How can a small helical protein grip a surface where greasy side chains lie among charged ones? That is the problem posed by this site on gluconokinase from Pseudomonadota. Methionine, isoleucine and proline offer nonpolar surface to cover, but nearby acidic and basic groups are costly to take out of water without a suitable partner.

Target sequence: MTPLCIVVMGVCGSGKSSVAEALANAFNYRLIDGDDLHPRSNIDKMKEGIPLTDTDREPWLRIISDVIYSFKQRTMGSVIVCSALKKSYRDILRNGNDNVVFIHLYAPYETILERVLNRKGHYMKEGMVKSQFDTLQMPDESESDVYTLDVTPPLAEICEKAISKIREITHG

Starting minibinder, 79 residues: MTEKERRIEALAEKFYNNFKKVALAERNGDGRENMEDFYEYLYAYGKYLERQGKLDEADIYNRAFALGLKRRLEWEAAQ

The two are predicted to dock like this:
């Protein structure tokens, strides 16, 4: 059976890392944080607080796409954490790769905002949550490889639903 | 003011100026797509420092990020 690459996507505060960890453990897949794959030039900009542009981001997304390809060639499964908020980003990841599925962790803005504001973290602000929701391009029926999961329930429930969805995909 | 606090302050001023540039670009319709990426990438670098065990550097970076963002929001609210 060809293993999948599962991209866990969504806005900040949606639980991407926790759900990705649960999926990686359940399927014995490698867990990869997409943020670890930035090219040197992007890292240097981040050190200096210089904004990245779409021109800067494209090489990063292509590196992730190449990692997806490499894992398939080695018959290895992967779970990749990546916000992937725009359709164009998702298109770069899926281009040339036929084993990619996206698990979109979604809850309404108010739910995500409440979670972010209740966390001890001076790095998350209301403005960041709003910006990410404004950036999010909701997948529609044209993106048949994106499966949206309601993350309003407790984390353990969400993880079980994510695992069940992947089993359904691999059996169906 | 300690040396650590001085470093935080200097970096926060740099972040504030960059965040303000992004906010002005967004207002003009130029930078909407970059706002989320800007915050996300800066946050990712803080996480990178923590994973490398550079906890003091991570604390400086993350506190400067929070302070710069706070100052940008205060500036924006005063407009």
């Amino acid at each position: 059976m060809t293993p999948l690459c599962i991209v866990v996507m969504g806005v900040c505060g949606s639980g991407k890392s926790s759900v990705a960890e649960a999926l990686a453990n359940a399927f014995n897949y490698r867990l990869i944080d997409g943020d670890d794959l930035h090219p040197r030039s992007n890292i240097d900009k981040m050190k200096e607080g210089i904004p990245l542009t779409d021109t800067d981001r494209e090489p990063w997304l292509r590196i992730i796409s190449d990692v997806i390809y490499s894992f398939k060639q080695r018959t290895m499964g992967s779970v990749i954490v990546c916000s992937a908020l725009k359709k164009s980003y998702r298109d770069i990841l899926r281009n040339g790769n036929d084993n990619v599925v996206f698990i979109h962790l979604y809850a309404p803005y108010e739910t995500i905002l409440e979670r972010v504001l209740n966390r001890k973290g001076h790095y998350m602000k209301e403005g960041m949550v709003k910006s990410q929701f404004d950036t999010l391009q909701m997948p529609d029926e044209s993106e048949s490889d994106v499966y949206t999961l309601d993350v309003t329930p407790p984390l353990a429930e969400i993880c079980e639903k994510a695992i069940s969805k992947i089993r359904e995909i691999t059996h169906g | 003011m300690t040396e650590k606090e001085r470093r935080i302050e200097a970096l926060a001023e740099k972040f504030y100026n960059n965040f303000k540039k992004v906010a002005l670009a967004e207002r003009n319709g130029d930078g909407r797509e970059n706002m989320e990426d800007f915050y996300e990438y800066l946050y990712a670098y803080g996480k990178y420092l923590e994973r490398q065990g550079k906890l003091d550097e991570a604390d400086i970076y993350n506190r400067a990020f929070a302070l710069g963002l706070k100052r940008r929001l205060e500036w924006e609210a005063a407009q």

The binder has three helices, and the second supplies much of the interface. Each round mutates the baseline, the best design so far, and is compared with it. All structures and outcomes here come from computer prediction, not from laboratory measurement.

## Round 1: Y41E

What happens when Y41E replaces an aromatic ring on the binder's second helix with an acid?

Result: The mutation is predicted to be helpful and enters the baseline. Binder Tyr41 lies against target His38, Met46, Leu52 and Trp60. Glutamate keeps the methionine and leucine contacts and adds a salt bridge to target Arg57. Pairing that charge appears to be worth more than the ring's broader coverage.

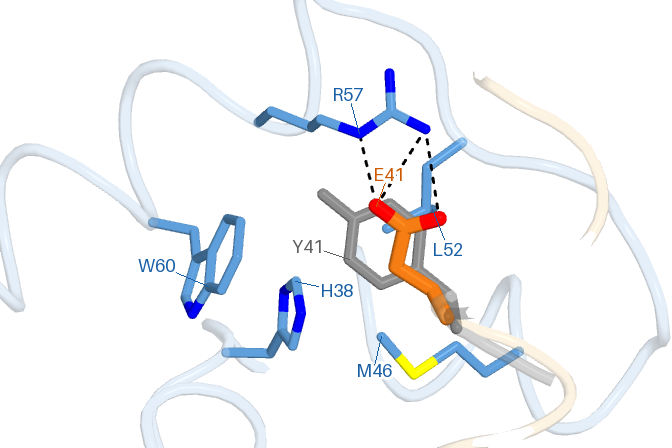
Y41E, with the old side chain in gray, the new one in orange, and target His38, Met46, Leu52, Arg57 and Trp60 in blue. Each close-up shows one of several predicted models, with close polar atoms joined by dashes; only those that persist from model to model count as bonds in the text.

## Round 2: Y61D

How does a similar exchange, Y61D, fare on the third helix?

Result: It is a large predicted loss, and the baseline stands. Binder Tyr61 hydrogen-bonds to the backbone of target Met46 and rests against that residue and Lys47. The model cannot place the variant reliably, but aspartate is plausibly too short and polar for either job.

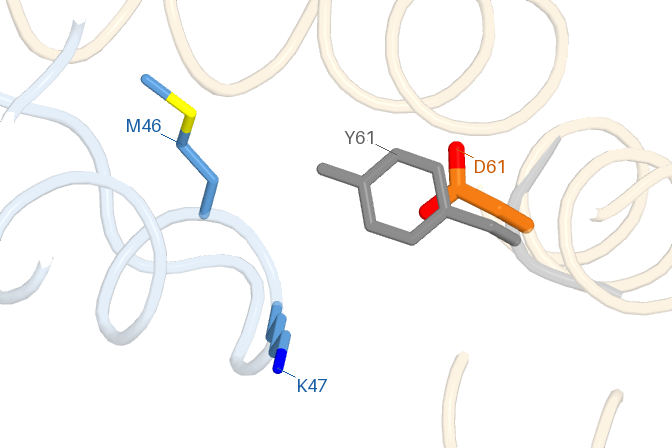
Y61D, with the variant laid onto the earlier design's pose beside target Met46 and Lys47.

## Round 3: Y45E/A66M

What follows when Y45E/A66M puts an acid on the second helix and a methionine on the third?

Result: The pair is expected to hurt badly and is dropped. Binder Tyr45 covers target Met46 and Lys47, while binder Ala66 only grazes target Met124. No dependable arrangement emerges for the variant, so the damage cannot be traced to either mutation.

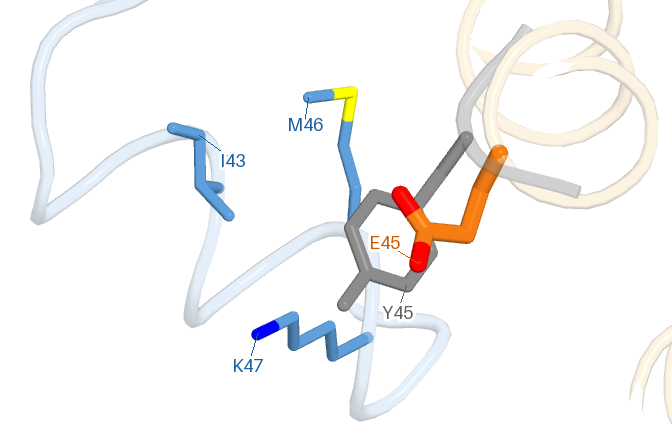
Y45E beside target Ile43, Met46 and Lys47.

## Round 4: N18Y/Y45F

N18Y/Y45F adds a ring to the first helix and removes a hydroxyl from the second. Which way does the prediction move?

Result: The variant is less likely to bind, by the model, and is set aside. Binder Phe45 keeps tyrosine's contacts and also reaches target Ile43. Binder Tyr18 still meets target Pro51 but lacks asparagine's hydrogen bond to the target Gly49 backbone. That missing bond is a reasonable suspect, though this round does not isolate it.

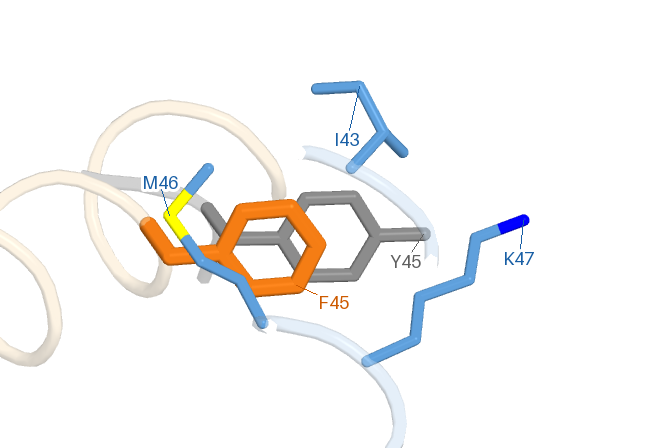
Y45F with target Ile43, Met46 and Lys47.

## Round 5: E36A/Y48M

What comes of E36A/Y48M, which brings two nonpolar side chains to the second helix?

Result: This is a predicted gain, and both mutations carry forward. Binder Ala36, like the glutamate before it, only brushes the target around Ser131 and Thr135. Binder Met48 settles against target Ile43, whereas the tyrosine has no steady partner. Either the added packing or the removal of an unpaired charge could be responsible.

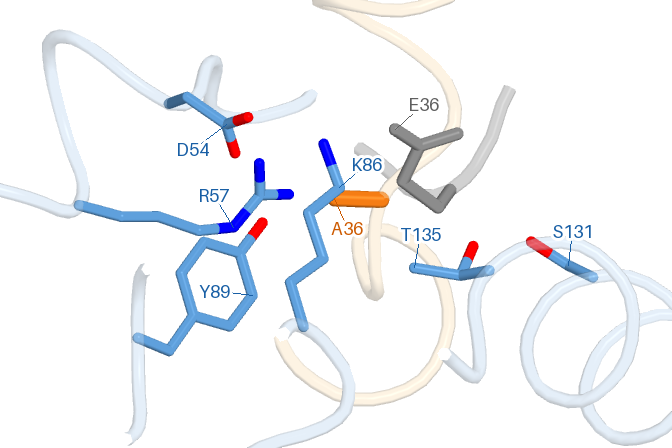
E36A amid target Asp54, Arg57, Lys86, Tyr89, Ser131 and Thr135.

## Round 6: N18T/E41F

How does the binder respond to N18T/E41F, with threonine on the first helix and phenylalanine on the second?

Result: The combination is predicted to be very harmful and is not kept. Binder Thr18 touches target Pro51 but loses the bond to Gly49. Binder Phe41 contacts target His38, Met46, Leu52 and Arg57, yet cannot form the salt bridge. Extra nonpolar contact seems a poor substitute for these polar links.

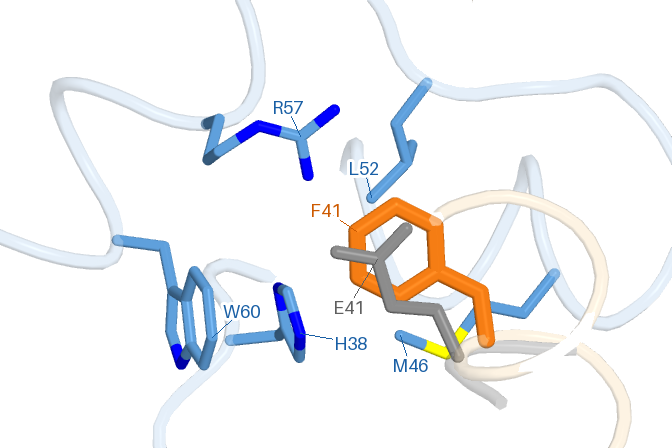
E41F among target His38, Met46, Leu52, Arg57 and Trp60.

## Round 7: F15M/Y45D

What if F15M/Y45D replaces rings on both the first and second helices?

Result: A steep predicted loss leaves the baseline unchanged. Binder Phe15 sits against target Gly49, and binder Tyr45 spans target Ile43, Met46 and Lys47. The variant has no trustworthy modelled placement. As in round 3, an acid at binder position 45 accompanies the loss, but a second mutation clouds the cause.

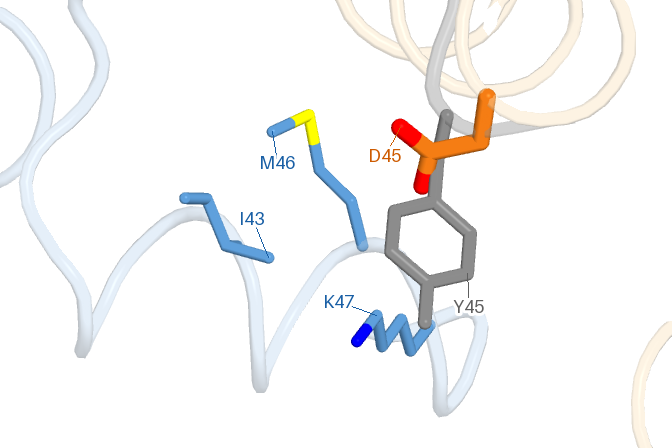
Y45D near target Ile43, Met46 and Lys47.

## Round 8: D37A/K70L

D37A/K70L removes a charge each from the second and third helices. What is the effect?

Result: It is expected to hurt, so neither mutation stays. Binder Asp37 hydrogen-bonds to target Ser83 and Gln132, while alanine merely touches target Arg57. Binder Leu70 gives up lysine's faint contact with target Tyr123. The lost bonds may matter, although the whole binder also shifts, making blame hard to assign.

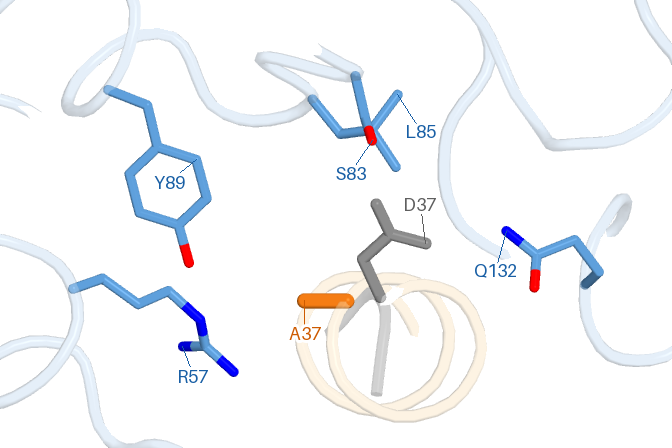
D37A with target Arg57, Ser83, Leu85, Tyr89 and Gln132.

## Round 9: F15I/E33R

What happens when F15I/E33R trims a first-helix side chain and reverses a charge in the following loop?

Result: The model makes this variant far more likely to bind, and it becomes the baseline. Binder Glu33 hydrogen-bonds to target Asp54 and Thr55, but holds its negative charge close to that aspartate. Binder Arg33 has no lasting contact, and binder Ile15 only skims target Gly49. Relief of repulsion is a plausible explanation, though neither mutation is tested alone.

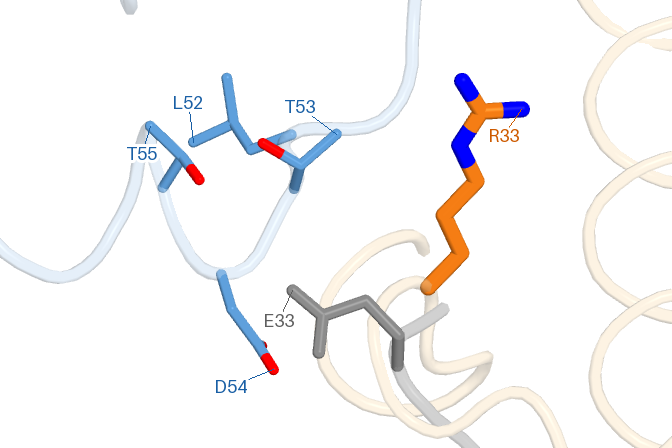
E33R beside target Leu52, Thr53, Asp54 and Thr55.

## Round 10: Y45E

What does Y45E do by itself on the second helix?

Result: It is predicted to be strongly harmful, and tyrosine stays. Binder Glu45 still reaches target Met46 and Lys47 but loses Ile43, as does binder Met48. This suggests that the nonpolar patch needs a broad, uncharged cover, and that this mutation could account for the loss in round 3.

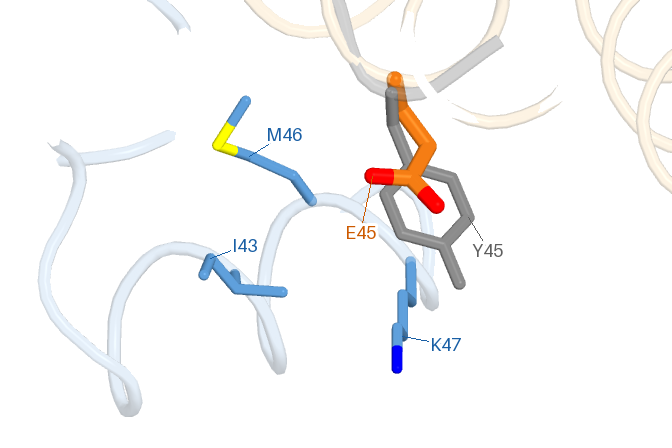
Y45E and target Ile43, Met46 and Lys47.

## Round 11: Y43D/L69A

How does Y43D/L69A fare, with an acid on the second helix and a smaller side chain on the third?

Result: The pair is predicted to be harmless but no improvement, so the baseline holds. Binder Asp43 turns tyrosine's contact with target Lys125 into a salt bridge and still touches Met128. Binder Ala69 loses leucine's contact with target Met124. The effects may cancel, or both may be small.

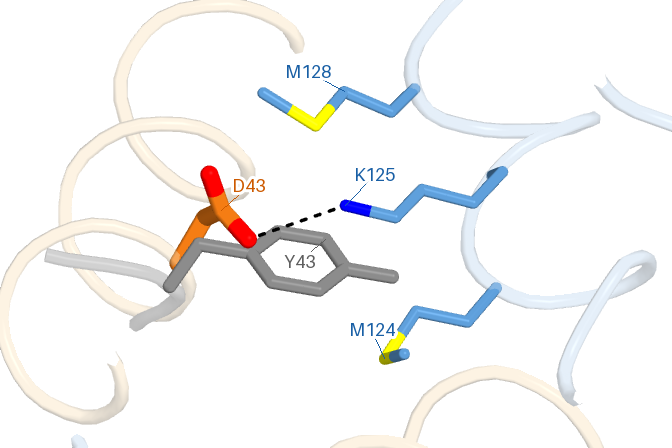
Y43D near target Met124, Lys125 and Met128.

## Round 12: N34D

What follows when N34D turns an amide in the binder's loop into an acid?

Result: The prediction is about level, and the mutation is not adopted. Binder Asn34 hydrogen-bonds to target Thr135, whereas aspartate makes only glancing contact with target Lys86. That bond appears dispensable.

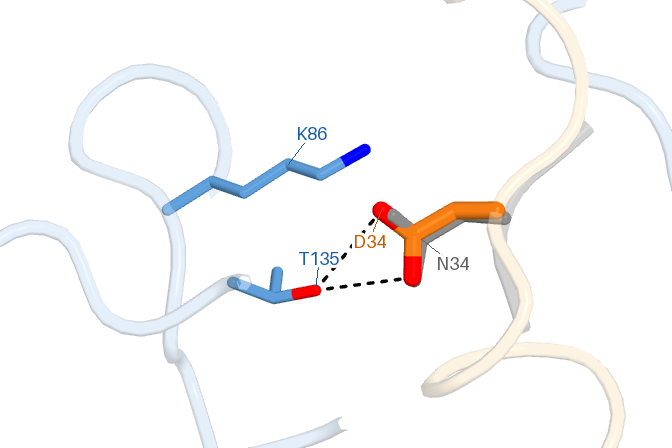
N34D with target Lys86 and Thr135.

## Round 13: N18Y

What does N18Y do alone on the first helix?

Result: It brings a large predicted loss and is discarded. Binder Tyr18 spreads across target Gly49, Ile50 and Pro51, but asparagine's hydrogen bond to the Gly49 backbone disappears. Rounds 4 and 6 lose the same bond, supporting the inference that this target loop favors a compact, well-placed donor.

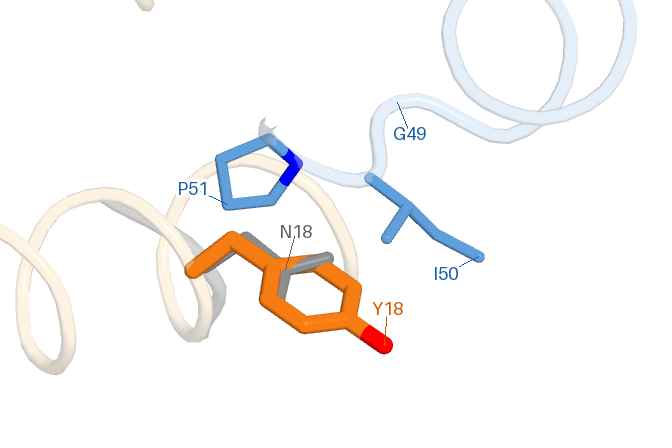
N18Y alongside target Gly49, Ile50 and Pro51.

## Round 14: R33L/F65A

R33L/F65A puts leucine in the loop and removes a third-helix ring. How does it compare?

Result: The change is expected to be neutral, and the baseline remains. Unlike arginine, binder Leu33 contacts target Pro51 and Thr53, while binder Ala65 loses phenylalanine's contact with target Met124. These effects could offset each other, but a positive charge at binder position 33 does not seem essential.

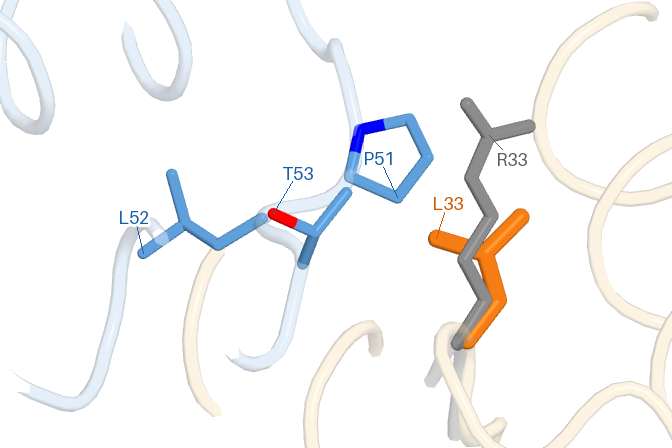
R33L next to target Pro51, Leu52 and Thr53.

## Round 15: E41T

What happens when E41T places a short, neutral side chain on the second helix?

Result: The mutation is predicted to be harmful, so glutamate stays. In this baseline, binder Glu41 touches target Met46 and Leu52, hydrogen-bonds to the Leu52 backbone and pairs with Arg57. Threonine retains only the methionine contact, probably because it lacks both reach and charge.

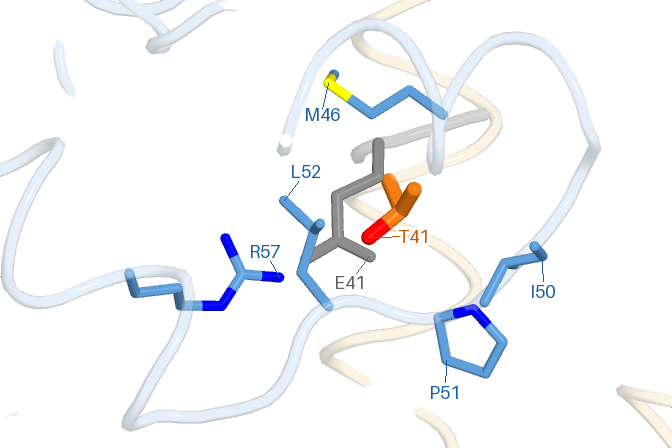
E41T among target Met46, Ile50, Pro51, Leu52 and Arg57.

## Round 16: L11Y/Y45E

What is the balance when L11Y/Y45E adds a tyrosine to the first helix and takes one from the second?

Result: Binding is much less likely, by the model, and the pair is dropped. Binder Tyr11 keeps leucine's contact with target Glu48 and adds a hydrogen bond to the target Lys47 backbone. However, binder positions 45 and 48 again lose target Ile43, and the new bond apparently cannot compensate.

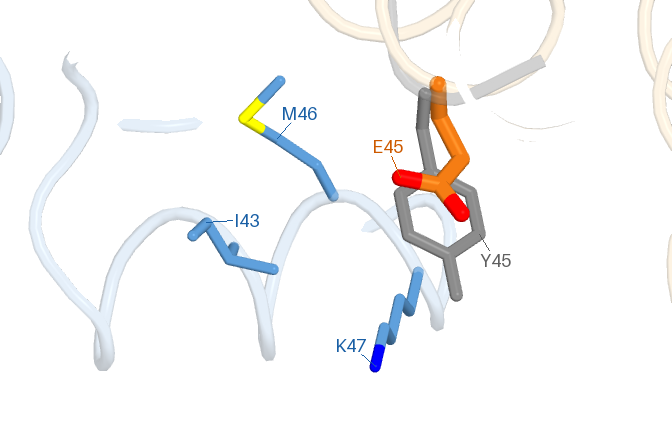
Y45E shown with target Ile43, Met46 and Lys47.

## Round 17: N34D/E41Q

What if N34D/E41Q adds a negative charge to the loop and removes one from the second helix?

Result: This is a predicted loss, and the baseline is retained. Binder Asp34 loses the bond to target Thr135. Binder Gln41 preserves glutamate's packing and hydrogen-bonds to the backbone of target Ile50 and Leu52, but has no salt bridge to Arg57. Since N34D alone is about neutral, the missing charge at binder position 41 is the likelier cause.

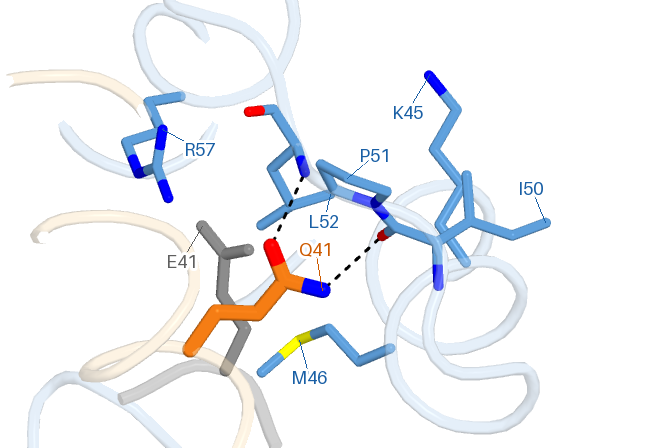
E41Q with target Lys45, Met46, Ile50, Pro51, Leu52 and Arg57.

## What the predictions favor

The best design overall is the baseline from round 9. It carries F15I/E33R/E36A/Y41E/Y48M, has a confidently modelled interface, and is predicted to be far more likely to bind than the start.

Final sequence: MTEKERRIEALAEKIYNNFKKVALAERNGDGRRNMADFYEELYAYGKMLERQGKLDEADIYNRAFALGLKRRLEWEAAQ

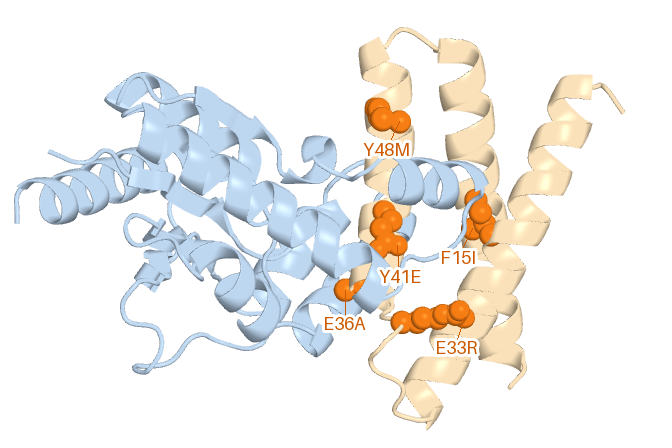
The whole final complex, with the target in pale blue, the binder in pale orange, and side chains that differ from the start as orange spheres.

The predictions favor a binder that closely matches the target stretch from Ile43 to Arg57. Binder position 45 is best served by an aromatic ring over target Ile43, Met46 and Lys47, with binder Tyr61 alongside bonding to the target Met46 backbone. Binder Asn18 suits the backbone of target Gly49, and binder Glu41 supplies the length and negative charge to pair with target Arg57.

Evidence from paired mutations is less certain, but it favors keeping binder Asp37, which finally engages target Arg57 and Tyr89. It also favors binder Ala36 together with Met48, and Ile15 together with a nonacidic residue at position 33, near target Asp54. Binder positions 34, 43, 65 and 69 appear more tolerant in the variants tried.

The changes to avoid in the binder, by the model, are acids at positions 45 and 61, neutral replacements for Glu41, and side chains at position 18 that give up the backbone hydrogen bond.